# Designing a minibinder against a DUF1902 domain-containing protein

The target is a DUF1902 domain-containing protein from Planctomycetales.

Target sequence: MDLSKYSGSGDVPVFNCVIYVSKSDDGGIHARVANLAEFECAAASEREAIMKLVPAFKERVRVLTQSGSEIPWIEPPSPKEPAEQERFVPVHL

Starting binder: DEKRKIEILIRYMYNILRLFLKLFGDDDDKDYYAELKPIDNGDNIIFRFIFRPLDDDDDEEFIADFKVKEDDDEYEITLNFRGREASFRIKLQ

Computed backbone of the complex, before any changes:
């Protein structure tokens, strides 16, 4: 099946939220956003950490977009440390 | 650079998957996070996305495989998902 003819225009913009996760010394998870500054947290699991980061990421992107400001993307994403694993969260405003 | 191309490809792959899910009625509005694993089997490069629900505690994951084939100055991307195959062609610039 060829889905190219169904590629839409006029949909809400999609942004990638790039997240690095790693295990903490206490058995939990540390996570940080790699393509936008100042987002990191700790949680008991990856899911919990990502659930904390993604709403904050979306809010910052939403506010900047609504004010007409450019979003200060880190491009390319920050370097990954060897102990970190990469996760992607596509987000819609 | 190479990371920028990969990020653009990830956006296209996600948009294809989302359009596929929207067209075929799997519209539960769940948020997902994804791990990307490139698989090189000597003949092809496959980008394997492992999607996990953010707000579902049962940890049920699903896998979408994207096969990338370069053809001249274009990329043919083929999605394999839930026993179905779909493709589209893009030009990276």
């Amino acid at each position: 099946m060829d889905l190219s003819k169904y590629s839409g225009s006029g949909d809400v913009p999609v942004f990638n939220c790039v997240i690095y996760v790693s295990k903490s010394d206490d058995g939990g998870i540390h996570a940080r956003v790699a393509n936008l500054a100042e987002f990191e947290c700790a949680a008991a699991s990856e899911r919990e950490a990502i659930m904390k980061l993604v709403p904050a990421f979306k809010e910052r992107v939403r506010v900047l977009t609504q004010s007409g400001s450019e979003i200060p993307w880190i491009e390319p994403p920050s370097p990954k440390e060897p102990a970190e694993q990469e996760r992607f969260v596509p987000v819609h405003l | 650079d190479e990371k920028r191309k990969i990020e653009i490809l990830i956006r296209y792959m996600y948009n294809i998957l989302r359009l596929f899910l929207k067209l075929f009625g799997d519209d539960d509005d769940k948020d997902y996070y994804a791990e990307l694993k490139p698989i090189d089997n000597g003949d092809n490069i496959i980008f394997r996305f492992i999607f996990r629900p953010l707000d579902d505690d049962d940890d049920e994951e699903f896998i979408a495989d994207f096969k990338v084939k370069e053809d001249d100055d274009e990329y043919e991307i083929t999605l394999n998902f839930r026993g179905r195959e779909a493709s589209f062609r893009i030009k990276l610039q």

All structures and outcomes here are computed, and none rests on a binding measurement.

## The binder's strands

The first design swaps Phe88Met in strand 5 of the binder, where the phenylalanine rests against target Ser4. With this swap, predicted affinity rises sharply. The methionine reaches target Leu3 and Ser7, probably because a flexible chain fits this helix better than a rigid ring. Elsewhere, binder Arg11 gains hydrogen bonds to the backbone of target Pro13 and Val14, while binder Pro53 loses its backbone hydrogen bond to target Arg47. This becomes the working design.

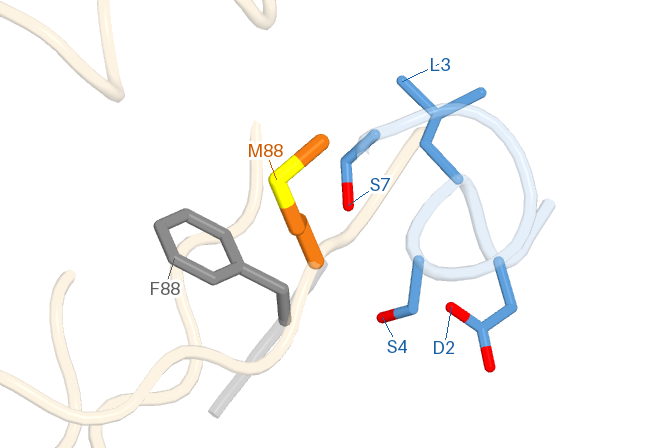
Phe88Met beside target Asp2, Leu3, Ser4 and Ser7, with the old side chain gray, the new one orange and target residues blue. The close-ups each come from a single predicted structure, whose polar contacts are dashed; the text goes by what most predictions agree on, which may be fewer bonds.

Tyr32Phe removes the hydroxyl from a strand 1 residue that only grazes target Val89. The prediction classes this mutant as strongly affinity-reducing, and it is set aside. Phenylalanine makes the same faint contact, but binder Arg11 loses its hold on target Pro13 and Val14. The local contacts do not explain so large an effect.

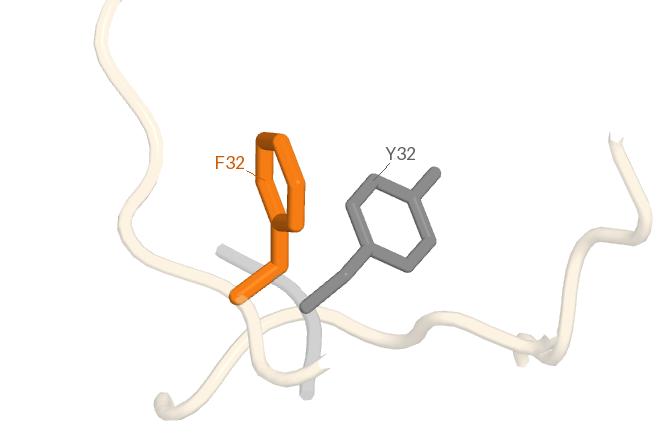
Tyr32Phe, with no target residue near enough to be drawn.

The next design combines Tyr32Ser, Ala34Met and Arg89Gln. Beside Tyr32 in strand 1, Ala34 pairs its backbone with that of target Phe88, while Arg89 in strand 5 makes a backbone hydrogen bond to target Ser4. Modelled against the target, the variant shows a large loss in affinity and is dropped. Both hydrogen bonds survive, and Met34 adds packing on target Phe88 and Pro90, but binder Arg11 and Asn15 slip from target Asn16 and Val12, respectively. Removing the Tyr32 ring may contribute, although no swap is isolated.

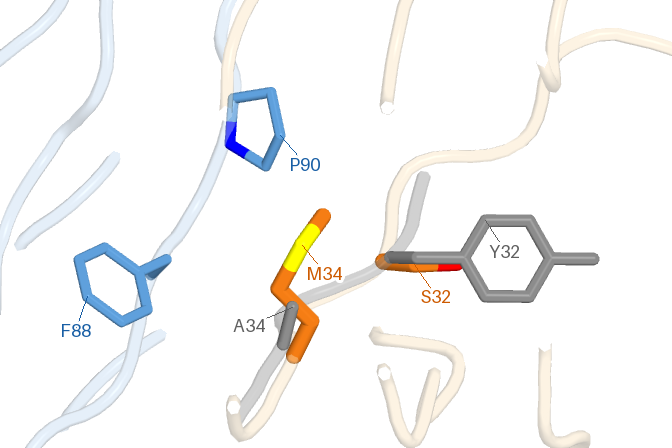
Ala34Met and Tyr32Ser, with target Phe88 and Pro90.

## Helix 1 and the target's amino-terminal region

Leu19Ile alters a helix 1 residue that lies against target Tyr6. The swap leaves the binder about as sticky as before in the prediction, and the working design stands. Isoleucine touches both Leu3 and Tyr6 of the target, as suits a hydrophobic residue of the same size. Binder Asp55 gains a backbone hydrogen bond to target Arg47 and binder Arg11 lets go of target Pro13, changes that may offset each other.

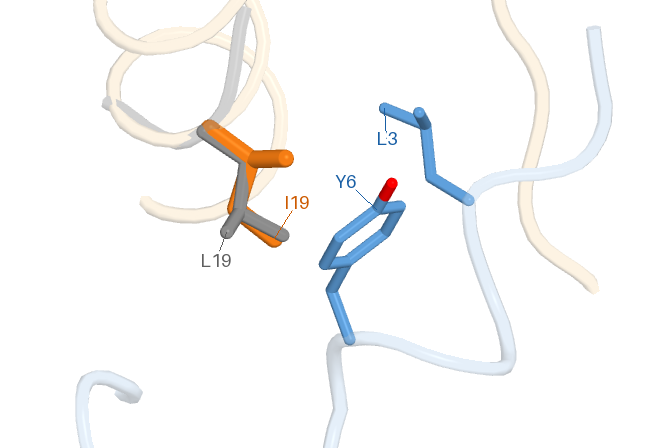
Leu19Ile beside target Leu3 and Tyr6.

Leu19Phe, Leu54Val and Arg89Ile are tried together. Leu19 contacts target Tyr6 and Arg89 bonds to target Ser4, while the loop residue Leu54 packs on target Ile50 and makes a backbone hydrogen bond to target Arg47. The combination seems to hurt predicted binding badly and is discarded. No reliable placement of the binder emerges, so there are no new contacts to read and the cause cannot be assigned.

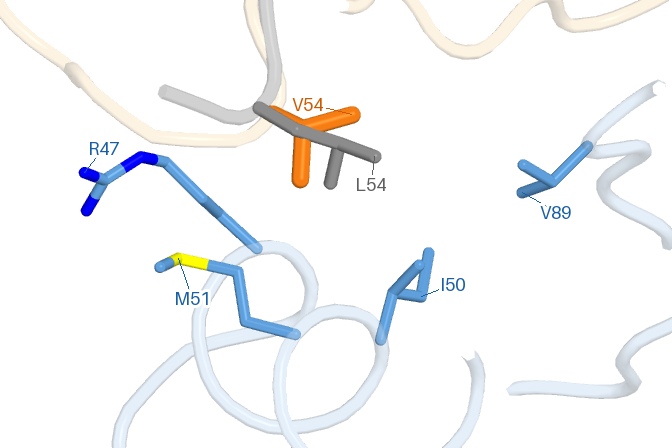
Leu54Val, overlaid on the earlier design's pose, with target Arg47, Ile50, Met51 and Val89.

Met13Leu changes a helix 1 residue that has no consistent contact with the target. Computed affinity falls steeply, so methionine stays. Leucine finds no steady partner either. Binder Arg18 gains a hydrogen bond to target His92, while binder Glu7 and Arg11 lose theirs to target Asn16 and Pro13. The branched side chain may change how the helix sits, an indirect effect at most.

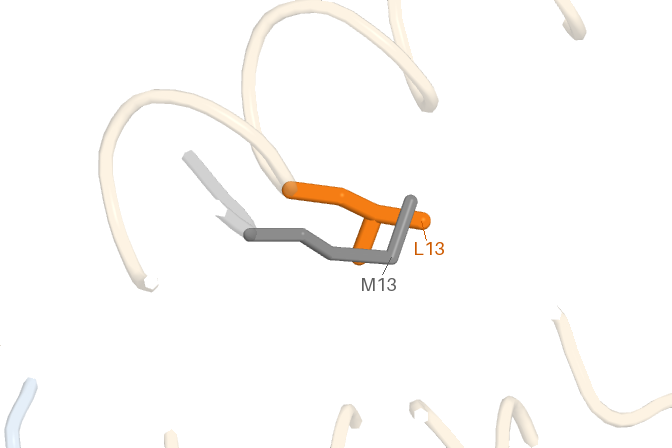
Met13Leu, with no target residue close enough to appear.

Arg4Phe, Pro53Val and Arg89Tyr follow. Arg4 in helix 1 forms a salt bridge with target Glu75, Pro53 in strand 2 brushes target Arg47, and Arg89 bonds to target Ser4. The mutant's predicted class is severely affinity-reducing, and it is not kept. The complex cannot be modelled with confidence. Phenylalanine cannot form the salt bridge, but either of the other swaps could matter as much.

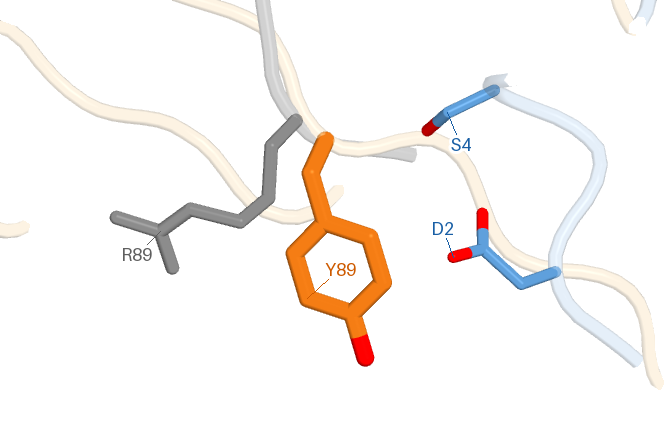
Arg89Tyr near target Asp2 and Ser4.

## The loop at target Arg47 and other contact sites

Asp56Ser replaces a loop residue at the fringe of target Arg47. The variant shows a large computed loss in affinity, and aspartate is retained. Serine has no steady contact. Helix 1 also changes partners: binder Glu7, Ile10 and Tyr14 gain packing on target Phe88, Pro90 and Val14, respectively, while binder Arg11 releases target Pro13 and Val14. A negative charge near the target's arginine may be useful even with little direct contact.

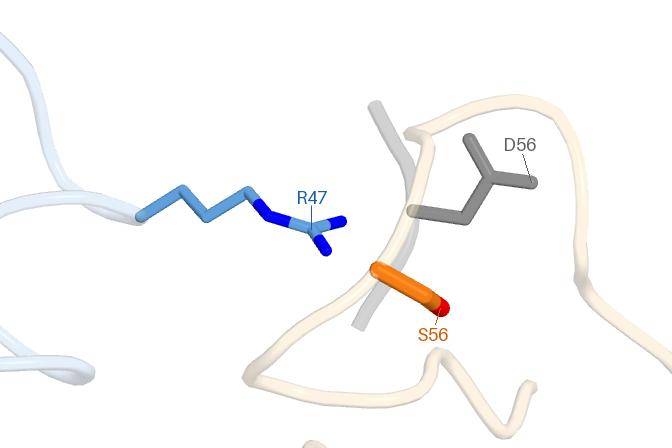
Asp56Ser beside target Arg47.

Leu54Ile rearranges the side chain that packs on target Ile50, at the position with a backbone hydrogen bond to target Arg47. It renders the binder less sticky in the prediction and is not adopted. Isoleucine touches target Ile50 and Met51, but the hydrogen bond is gone. Branching next to the backbone may constrain the loop, a cost that the extra packing does not repay.

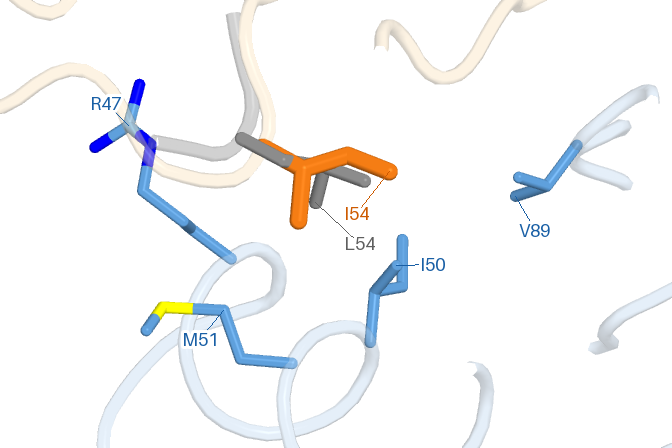
Leu54Ile with target Arg47, Ile50, Met51 and Val89.

The next design carries Phe24Met, Tyr32Ile and Met88Phe. Phe24 in helix 1 rests on target Met1, Tyr32 skims target Val89, and Met88 lies against target Leu3 and Ser7. These changes appear to do great harm to predicted binding, and none is kept. The binder has no dependable position on the target. The result is consistent with the earlier preferences for Met88 and Tyr32, though it cannot separate them from the swap at position 24.

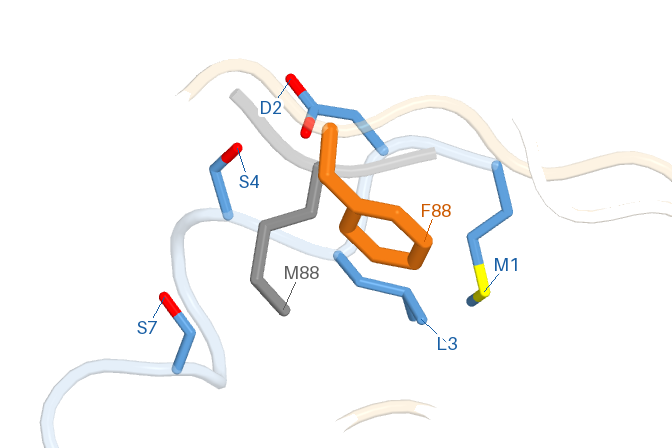
Met88Phe, superimposed on the earlier design's pose, with target Met1, Asp2, Leu3, Ser4 and Ser7.

Arg11Asn is combined with Leu54Ile and Asp56Thr. Arg11 in helix 1 lies along target Pro13 to Asn16 and hydrogen-bonds to the backbone of the first two, while Leu54 and Asp56 sit by target Arg47. Modelled affinity drops sharply, and the working design is unchanged. No credible complex is obtained. Asparagine is probably too short to span the arginine's contacts, but Leu54Ile is already unfavorable alone.

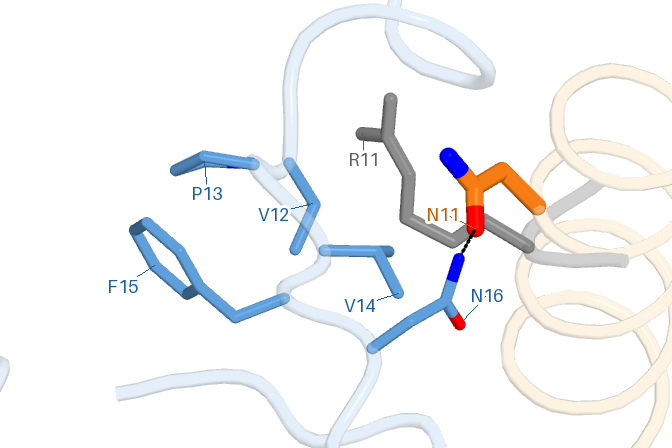
Arg11Asn beside target Val12, Pro13, Val14, Phe15 and Asn16.

## Strand 1 and the target's Arg87–Phe88 segment

Arg11Phe, Tyr33Lys and Leu36Trp alter that same arginine and two strand 1 residues. Tyr33 packs against target Arg47, Ile50 and Arg87, and Leu36 against target Phe88. The prediction places this mutant among the strongly affinity-reducing, and it is dropped. Its placement is too uncertain to yield contacts. Lysine may be repelled by the two target arginines, phenylalanine cannot donate side-chain hydrogen bonds, and tryptophan may be too bulky, but their shares are unknown.

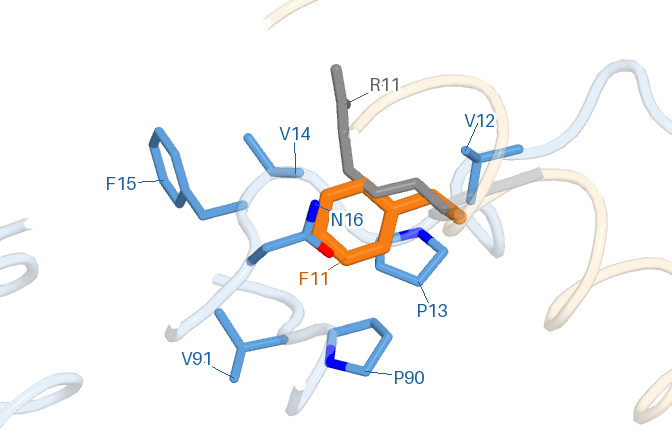
Arg11Phe, laid onto the earlier design's pose, with target Val12 to Asn16, Pro90 and Val91.

Tyr33Phe alone keeps the ring that contacts target Arg47, Ile50 and Arg87 and removes its hydroxyl. The variant incurs a large loss in predicted affinity, so tyrosine remains. Even this small change leaves no trustworthy binding pose. The hydroxyl plausibly suits these charged surroundings, although no specific hydrogen bond is identified.

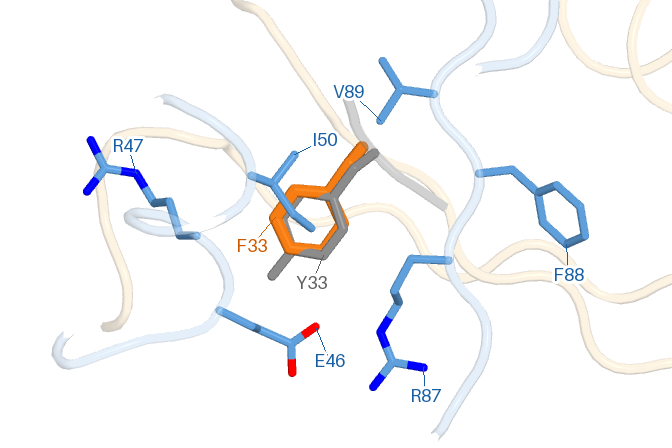
Tyr33Phe, overlaid on the earlier design's pose, with target Glu46, Arg47, Ile50, Arg87, Phe88 and Val89.

Tyr33Phe is then joined by Arg52Glu and Asp56Ser. Arg52 in strand 2 lies close to the like charge of target Arg87, and Asp56 grazes target Arg47. The set makes the binder far less sticky in the model and is discarded. Again the docking is uncertain. Reversing the charge at position 52 should relieve repulsion, but any benefit is hidden by two swaps that are each costly alone.

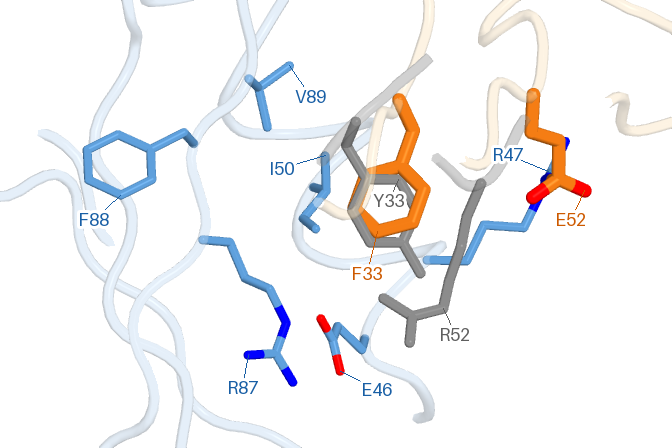
Tyr33Phe and Arg52Glu, with target Glu46, Arg47, Ile50, Arg87, Phe88 and Val89.

## The face of helix 1 and its surroundings

Ile6Arg, Tyr12Asn and Asn15His all lie in helix 1. Ile6 has no steady target contact, while Tyr12 and Asn15 both pack on target Val12. Together they seem to help, with a plain gain in predicted affinity, and this becomes the working design.

The binder shifts on the target. Arg6 forms a salt bridge with target Glu86, His15 packs on and hydrogen-bonds to target Ser7, and Asn12 has no regular partner. Binder Ile10 gains a backbone hydrogen bond to target Asn16, and binder Met13 now meets target Phe88 and Pro90. These new contacts apparently outweigh the loss of binder Glu7's bond to target Asn16 and binder Arg11's hold on target Pro13, though no single swap can take the credit.

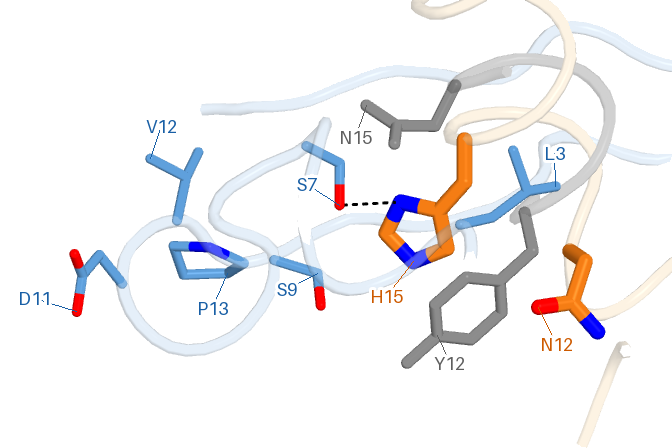
Asn15His and Tyr12Asn, with target Leu3, Ser7, Ser9, Asp11, Val12 and Pro13.

Leu17Asp, Leu19Met and Glu35Phe are made on this background. In helix 1, Leu17 lightly touches target Pro90 and Leu19 packs on target Leu3, while Glu35 in strand 1 forms a salt bridge with target Arg87. Predicted affinity falls a long way, and the swaps are not carried forward. In a shifted pose, Asp17 packs on target Val14 and Pro90 and hydrogen-bonds to target His92, Met19 keeps its contact, and Phe35 retains packing without the salt bridge. Binder Met13 and Tyr14 both leave target Pro90. The lost ion pair and a charge placed against nonpolar residues are both plausible causes.

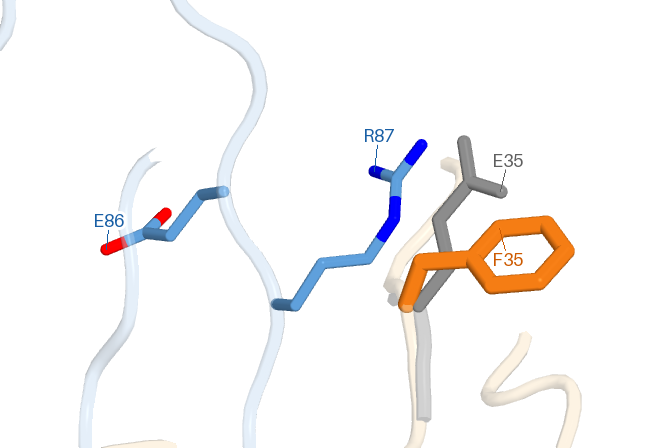
Glu35Phe beside target Glu86 and Arg87.

Another design combines Leu19Ile, Tyr32Phe and Leu54Met. Leu19 contacts target Leu3, Tyr32 brushes target Phe88 to Pro90, and Leu54 bonds to target Arg47 while packing on target Ile50 and Met51. The computed verdict is strongly affinity-reducing, and the working design stands. No pose is reliable enough to interpret. Tyr32Phe is a suspect from its earlier effect alone, but Leu54Met may contribute.

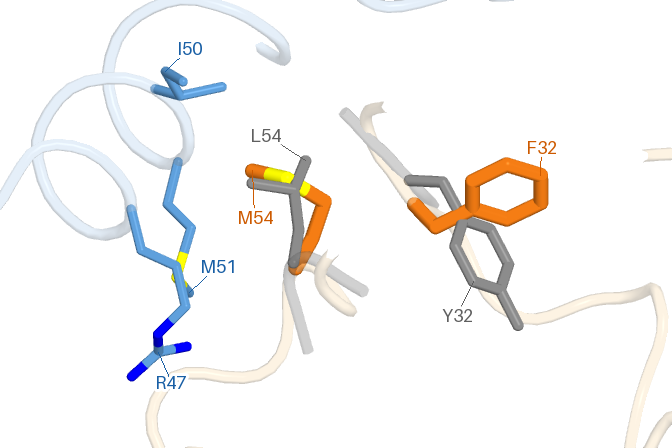
Leu54Met and Tyr32Phe, superimposed on the earlier design's pose, with target Arg47, Ile50 and Met51.

## What the target wants from a binder

The best design carries Ile6Arg, Tyr12Asn, Asn15His and Phe88Met. Its interface is confidently modelled, and its predicted binding is far better than that of the starting binder.

Final binder: DEKRKREILIRNMYHILRLFLKLFGDDDDKDYYAELKPIDNGDNIIFRFIFRPLDDDDDEEFIADFKVKEDDDEYEITLNFRGREASMRIKLQ

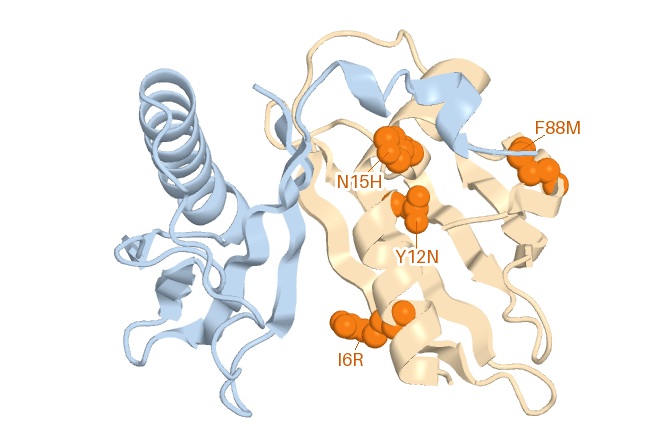
The whole final complex, with the target pale blue, the binder pale orange and side chains that differ from the start as orange spheres.

The predictions favor nonpolar and aromatic cover for target Val14, Phe88 and Pro90, supplied by binder Ile10, Met13 and Tyr14, alongside backbone pairing between binder Ala34 and target Phe88. They favor complementary charges next to this patch, with binder Arg6 facing target Glu86 and binder Glu35 facing target Arg87. Binder His15 provides a polar partner for target Ser7.

At target Met1 and Leu3, the preference is for aliphatic side chains: binder Leu19, Met88, Ile90 and Leu92, with a backbone bond from binder Lys91 to target Met1. Methionine is much preferred to phenylalanine at binder position 88, while position 19 tolerates isoleucine in the earlier pose. Around target Arg47, Ile50 and Met51, the predictions favor binder Tyr33, Leu54 and an acidic loop that retains Asp56.

The swaps to avoid, by these predictions, include several that look conservative: removing the hydroxyl of binder Tyr32 or Tyr33, or making Met13Leu, Leu54Ile or Asp56Ser. Binder positions 13, 32 and 56 hardly touch the target when swapped alone, so sparse contact does not mean that a residue is free to change.